Engineer: What surface of the target does this nanobody cover?

Analyst: The target is a bacterial PTS EIIB type-4 domain-containing protein. The nanobody covers a helical stretch bearing a tryptophan, a leucine and several glutamates, plus neighboring loops rich in arginine and histidine.

Engineer: Here are the sequences, each numbered sequentially rather than by an antibody scheme.

Target: MPFVLVRIDDRLIHGQVIMGWGHALNPDRIVLYSDEIARNPWERELCECSYTDSDVKVCVCSLEQFLQYLQSEEFTKEKIILLVESPKDLLRLLDCGVQISTVNVGGMHFREGKVKLNSYIYVDAEDVEIFHQISKRGVKIEGQDVPTAKKVDVISMIRKMAIFEK

Starting nanobody: QVQLVESGGGLVQAGGSLRLSCAASGFYYRFFMYAWYRQAPGKEREWVAAIDVFVGITKYADSVKGRFTISRDNAKNTVYLQMNSLKPEDTAVYYCYVNDFEQYWGQGTQVTVSA

Backbone model:
Amino acid sequence: MPFVLVRIDDRLIHGQVIMGWGHALNPDRIVLYSDEIARNPWERELCECSYTDSDVKVCVCSLEQFLQYLQSEEFTKEKIILLVESPKDLLRLLDCGVQISTVNVGGMHFREGKVKLNSYIYVDAEDVEIFHQISKRGVKIEGQDVPTAKKVDVISMIRKMAIFEK
Amino acid sequence: QVQLVESGGGLVQAGGSLRLSCAASGFYYRFFMYAWYRQAPGKEREWVAAIDVFVGITKYADSVKGRFTISRDNAKNTVYLQMNSLKPEDTAVYYCYVNDFEQYWGQGTQVTVSA
């Protein structure tokens, strides 16, 4: 409901979020969930300053800070883009009781050992298993890199390629 | 293979200038956030400056503000550190750093500032 986008993007707030999604959705706040970045003052500050257009607030949150935000009055009144780095991070939020109905997969870039699903989604066996766990929780998993692109069903792509499936 | 290669270090008198370069290679995509760290003998590695090369936002440690400038050349996938008004206290090995799921460090370049 307050979330206008929940997105997996291993590059977080760069590129497509700044140039596309922020303008398309006009959020009040963009929340980056990353425990690592939240602990690093210069990295947190740089991320929080990276979106300078309009009155949009950018906040880097640890898990604890994010859960505290979810209980705030601000959360109930704001339009929010939530960014996470990985499917594992999203699953962690779901296991903490965060209500999410649809996740956008916008960037899972190539790394050694990963297999291409499309131009912006690369996966290994762990990613596929985690996507199945996310799907079992009733979360729709859609690939879309930019707002004007067609949505793709990530689970369907995994099954069609018959990779890492049981 | 991902590599960060620093260059431009050397020996300079106090008040002088040096320009360090960090060239990134072996990536399948461009990084957006680069940092410089330095480590003097017997001290812990400390952060010096950072840049978001996509939007051009920069941040500096208090000890170098007004003297150091971090910049980019995105066509060359290279980040620079212009160091002016150098002090003996700036003597250190300078490292280029990127954090993109994993921490990547260059090999370092020595900067020595004589009195």
């Amino acid at each position: 409901m307050p979330f206008v986008l929940v997105r997996i993007d291993d590059r977080l707030i760069h590129g497509q979020v700044i140039m596309g999604w922020g303008h398309a959705l006009n959020p009040d706040r963009i929340v980056l969930y990353s425990d690592e970045i939240a602990r690093n003052p210069w990295e947190r500050e740089l991320c929080e300053c990276s979106y300078t257009d309009s009155d949009v607030k950018v906040c880097v949150c640890s898990l604890e800070q994010f859960l505290q935000y979810l209980q705030s009055e601000e959360f109930t009144k704001e339009k929010i883009i939530l960014l996470v780095e990985s499917p594992k991070d999203l699953l962690r939020l779901l296991d903490c009781g965060v209500q999410i109905s649809t996740v956008n997969v916008g960037g899972m870039h190539f790394r050694e050992g990963k297999v291409k699903l499309n131009s912006y989604i690369y996966v290994d066996a762990e990613d596929v298993e985690i996507f199945h766990q996310i799907s079992k929780r009733g979360v729709k998993i859609e690939g879309q890199d930019v707002p004007t692109a067609k949505k793709v069903d990530v689970i369907s792509m995994i099954r069609k390629m018959a990779i890492f499936e049981k | 293979q991902v590599q960060l290669v620093e260059s431009g270090g050397g020996l300079v008198q106090a008040g002088g200038s040096l320009r360090l370069s960090c060239a990134a290679s072996g990536f399948y995509y461009r990084f957006f956030m680069y940092a410089w760290y330095r480590q003097a003998p017997g001290k812990e590695r400390e952060w010096v400056a950072a840049i978001d090369v996509f939007v051009g936002i920069t941040k500096y440690a208090d000890s170098v503000k007004g003297r150091f400038t971090i910049s980019r050349d995105n066509a060359k996938n290279t980040v620079y550190l212009q160091m002016n008004s150098l002090k003996p206290e700036d003597t250190a090995v300078y490292y280029c750093y990127v954090n993109d799921f994993e921490q990547y460090w260059g090999q370092g370049t020595q900067v020595t500032v004589s009195a």

How should I read the results?

Analyst: However believable they look, the structures and the effects on binding are all computed, not measured.

Engineer: What does A35V in the binder's CDR1 do?

Analyst: It is predicted to be strongly deleterious. A35 rests against target W42, and with valine the model finds no reliable binding arrangement. The added methyl groups may not fit beside the tryptophan ring.

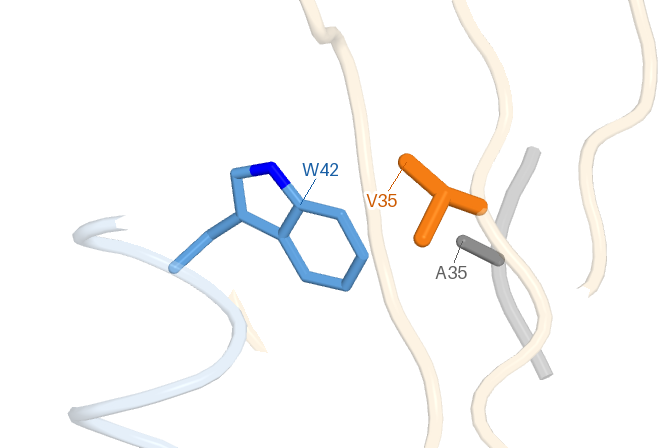
A35V beside target W42, with the old side chain gray, the new one orange and the target blue. Dashes in these pictures mark polar contacts in a single prediction; a bond that most other predictions lack is treated as absent in the text.

Engineer: And threonine there, A35T?

Analyst: That mutant is also far less likely to bind, by the model. Alanine's contact with target W42 gives way to an uncertain placement of the nanobody. Threonine branches like valine, which suggests the same shortage of room.

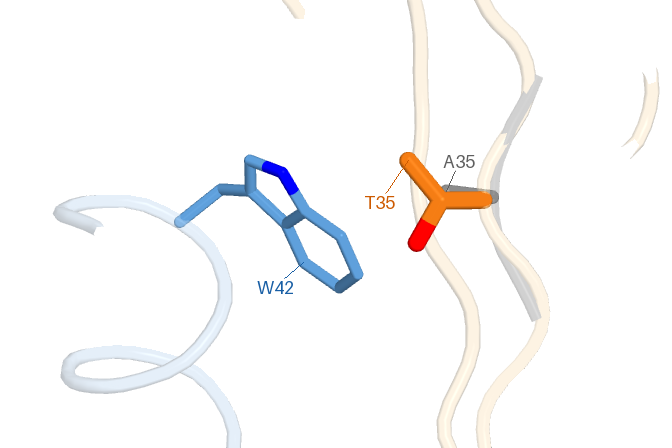
A35T overlaid on the earlier design's pose, with target W42.

Engineer: What about V55T in CDR2?

Analyst: It is predicted to be beneficial, and this mutant becomes the current lead. V55 only grazes target S50, whereas threonine settles against it, perhaps because a hydroxyl suits that polar neighbor. Elsewhere, binder R30 gains packing against target R11, while binder Y29 loses its contact with target H109.

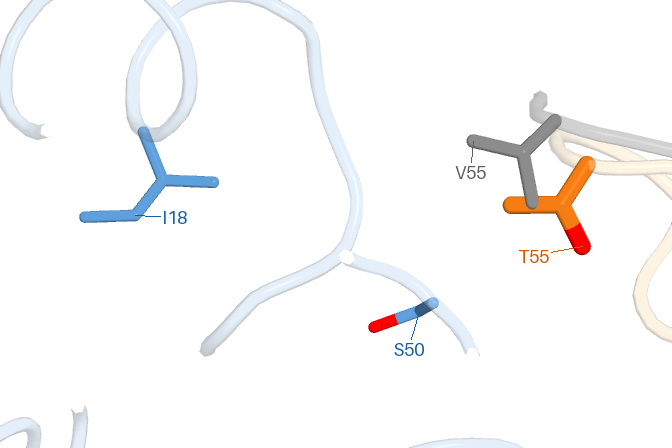
V55T with target I18 and S50.

Engineer: With T55 carried forward, how does A35D fare?

Analyst: It is computed to be highly unfavorable. Where alanine lies against target W42, aspartate yields no dependable complex. It probably adds the cost of burying a charge to that of extra bulk.

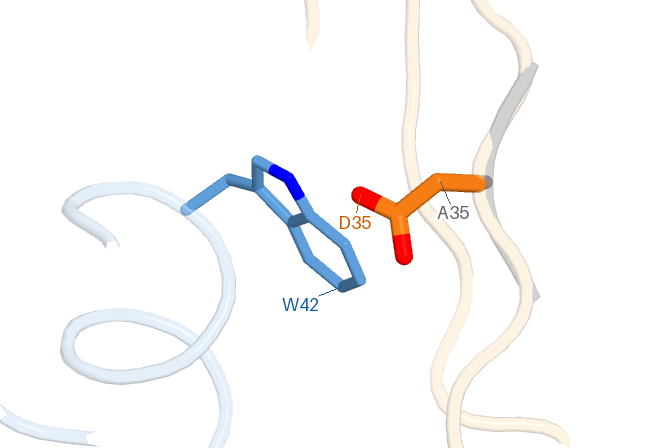
A35D placed on the earlier design's pose, beside target W42.

Engineer: What happens with N99E in CDR3?

Analyst: The mutation is predicted to be severely damaging. In the current lead, N99 hydrogen-bonds to target E36, and the mutant cannot be placed with confidence. Target E43 is also close, so repulsion between acids is a likely cause.

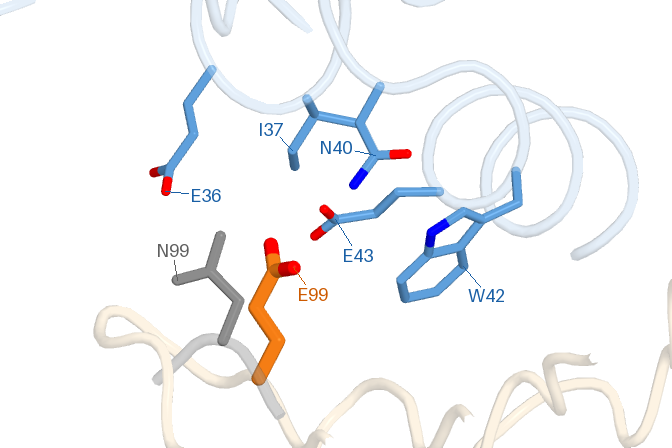
N99E overlaid on the earlier design's pose, with target E36, I37, N40, W42 and E43.

Engineer: And Y97L, also in CDR3?

Analyst: By the score, it is far inferior to the current lead. Y97 packs against target W42, and leucine leaves the binding geometry unresolved. Hydrophobicity alone apparently cannot replace a broad aromatic ring.

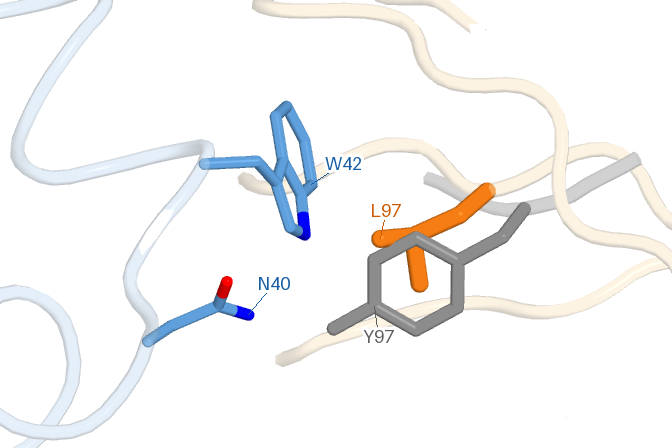
Y97L with target N40 and W42.

Engineer: How does R30K in CDR1 compare?

Analyst: It is predicted to be neutral, so the current lead keeps arginine. R30 lies against target D10 and R11 and forms a salt bridge with target E85. Lysine instead makes a backbone hydrogen bond with target R11, while binder Y29 gains packing against target R11 and H109. These exchanges may roughly cancel.

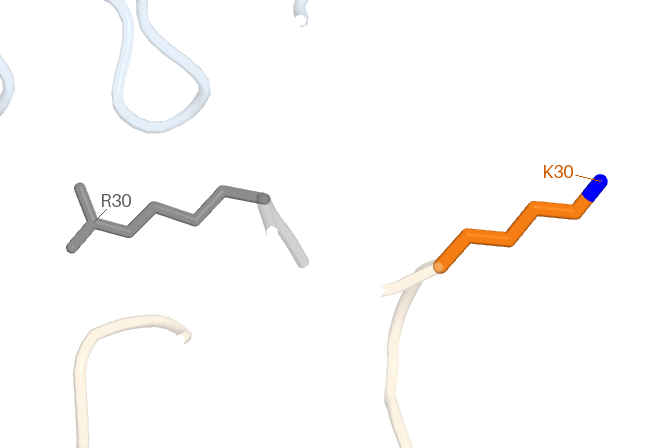
R30K with the old binder overlaid on the new pose and no target residue near enough to draw.

Engineer: What does A50Y in CDR2 do?

Analyst: The model makes this mutant much less likely to bind. A50 is another neighbor of target W42, and no convincing complex emerges with tyrosine. Its ring probably claims space that the tryptophan needs.

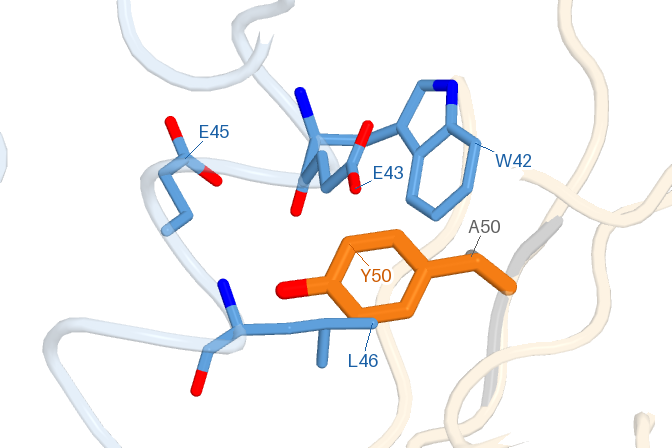
A50Y set on the earlier design's pose, with target W42, E43, E45 and L46.

Engineer: And E102D in CDR3?

Analyst: It is predicted to be advantageous, and joins T55 in the current lead. Neither acid holds a steady contact with the target in this comparison, although binder F54 gains packing against target I18. The contacts do not really explain why the shorter side chain helps.

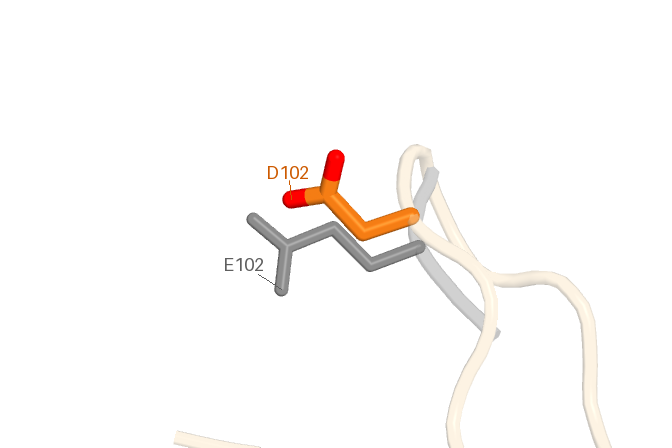
E102D, with no target residue close enough to show.

Engineer: What about asparagine at binder position 97, Y97N?

Analyst: That is computed to be very unfavorable. Asparagine only brushes target W42, which tyrosine packs against, and binder Y28 loses its contact with target F110. Together with the leucine mutant, this suggests that the aromatic ring matters.

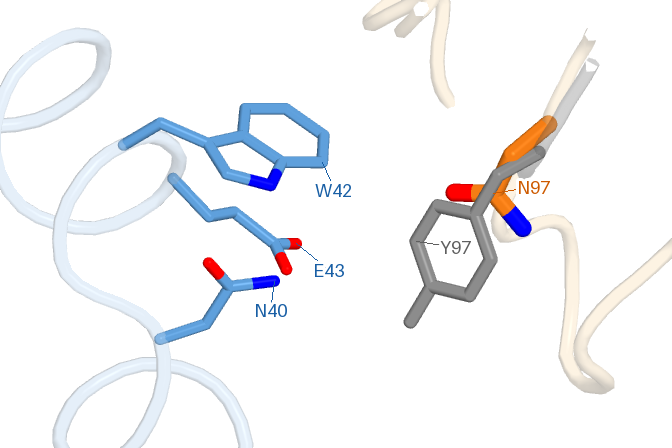
Y97N with target N40, W42 and E43.

Engineer: How does D52E in CDR2 fare?

Analyst: It is predicted to be strongly deleterious. D52 hydrogen-bonds to target H14 and nestles against target H14 and L46, while glutamate lies against target S50 instead. Binder Y28, F32 and F54 also lose packing against target F110, H14 and I18, respectively. The charge is unchanged, so the extra length seems to unsettle the fit.

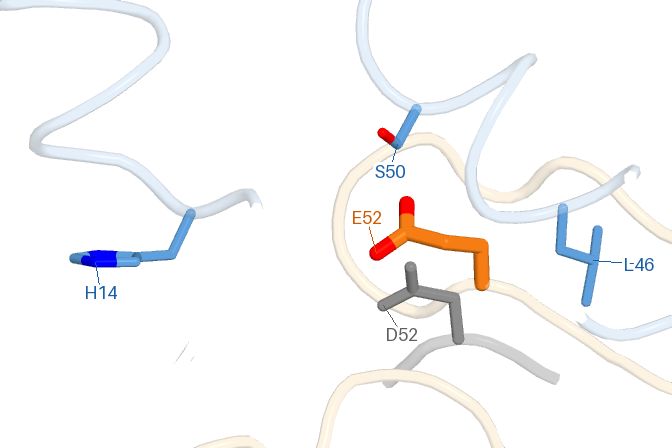
D52E with target H14, L46 and S50.

Engineer: And R30T in CDR1?

Analyst: This mutant is far inferior by the score. Arginine's salt bridge with target E85 disappears, and threonine scarcely reaches target R11. Binder M33 also loses contact with target E43, and binder D52 loses its hydrogen bond to target H14. Since lysine is tolerated without that salt bridge, length or positive charge may count for more than the particular pairing.

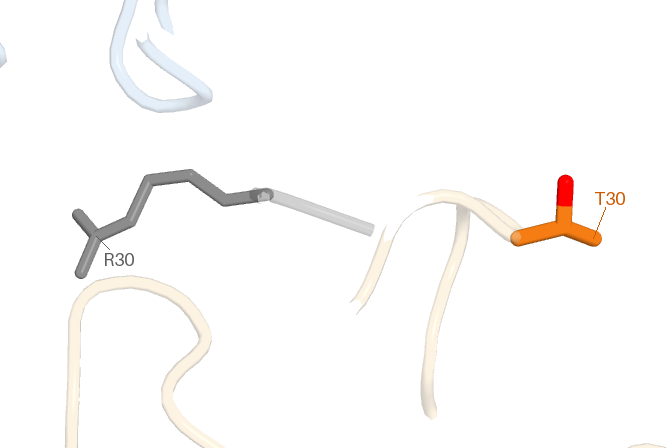
R30T with the old binder placed on the new pose and no target residue within drawing range.

Engineer: What does Y34W, in the same loop, do?

Analyst: It is predicted to be damaging. Either ring makes only glancing contact with target W42. Binder Y29 gains packing against target F110, while binder F54 loses target I18. The larger ring may shift the loops indirectly, but the contacts give no clear cause.

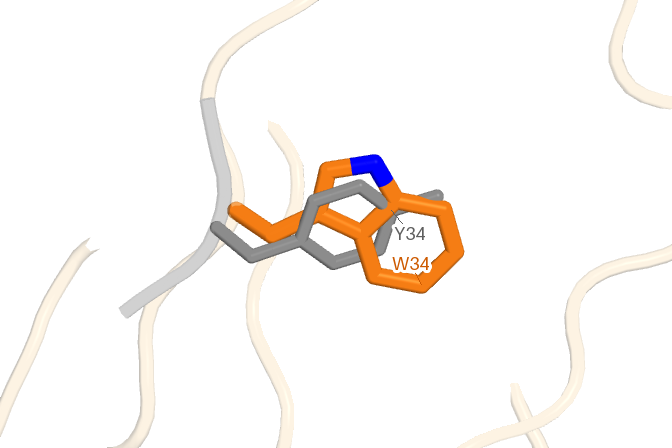
Y34W, with no target residue near enough to appear.

Engineer: What about N99K in CDR3?

Analyst: The mutation is computed to be favorable, and enters the current lead alongside T55 and D102. N99 here hydrogen-bonds to target E43, whereas lysine packs against that glutamate and forms a salt bridge with it. Binder Y29 gains a hydrogen bond to the backbone of target F110, and binder D52 gains one to target S50, though binder M33 and F54 lose target C47 and I18, respectively. Given the opposite result with N99E, charge complementarity is the likely explanation.

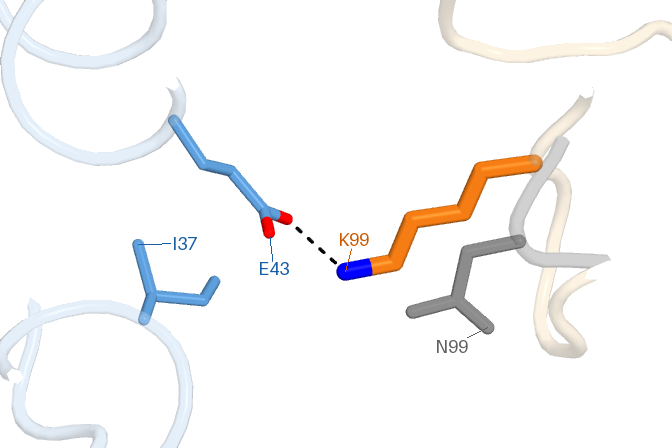
N99K with the old binder overlaid on the new pose, beside target I37 and E43.

Engineer: And Y29M in CDR1?

Analyst: By the model, it is far less likely to bind than the current lead. Y29 rests against target H109 and hydrogen-bonds to the backbone of target F110, while methionine lies against target R11 instead. Binder F32, M33 and D52 lose their respective contacts with target R11, E43 and S50. Tyrosine's ring and hydrogen bonding may help position the wider interface.

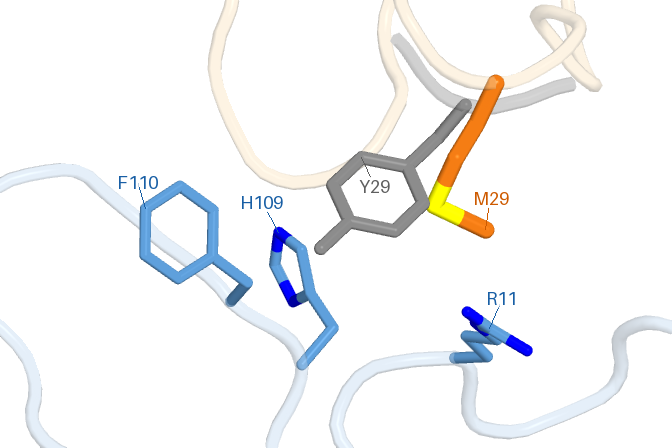
Y29M with target R11, H109 and F110.

Engineer: Which design is best overall?

Analyst: The one carrying V55T, E102D and N99K. It is far superior to the starting nanobody by the score, and its interface is predicted with confidence.

Its sequence is: QVQLVESGGGLVQAGGSLRLSCAASGFYYRFFMYAWYRQAPGKEREWVAAIDVFTGITKYADSVKGRFTISRDNAKNTVYLQMNSLKPEDTAVYYCYVKDFDQYWGQGTQVTVSA

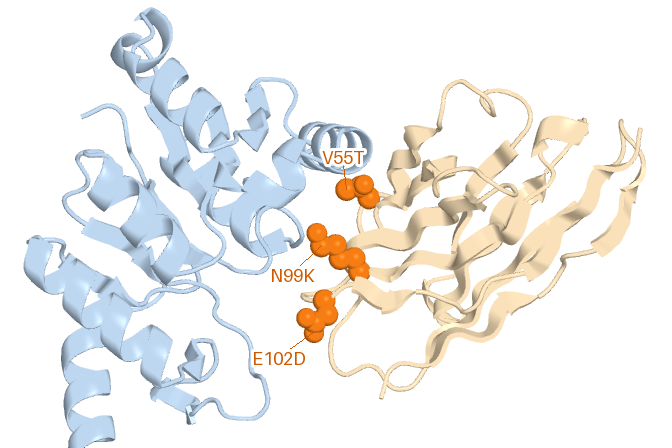
The whole final complex, with the target pale blue, the binder pale orange and the side chains of T55, K99 and D102 as orange spheres.

Engineer: So what does this target want from a binder?

Analyst: The predictions favor a close-fitting pocket around target W42, lined by binder M33, A35, A50 and Y97 and framework residues Y37 and W47. Within it, they prefer small side chains at 35 and 50 and an aromatic ring at 97. Beside it, they favor lysine at binder position 99 facing target E43, a short acid at 52 by target L46 and S50, and threonine at 55 against target S50.

On the target's loops, the model favors tyrosine at binder position 29 and a long, positive side chain at 30, with binder F32 and F101 supplying further aromatic packing. Aspartate is preferred at binder position 102, and in the final complex it forms a salt bridge with target R111.

The predictions argue against crowding the tryptophan pocket, removing the binder's rings at 29 or 97, placing an acid at 99, shortening 30 to threonine, or enlarging 34 or 52.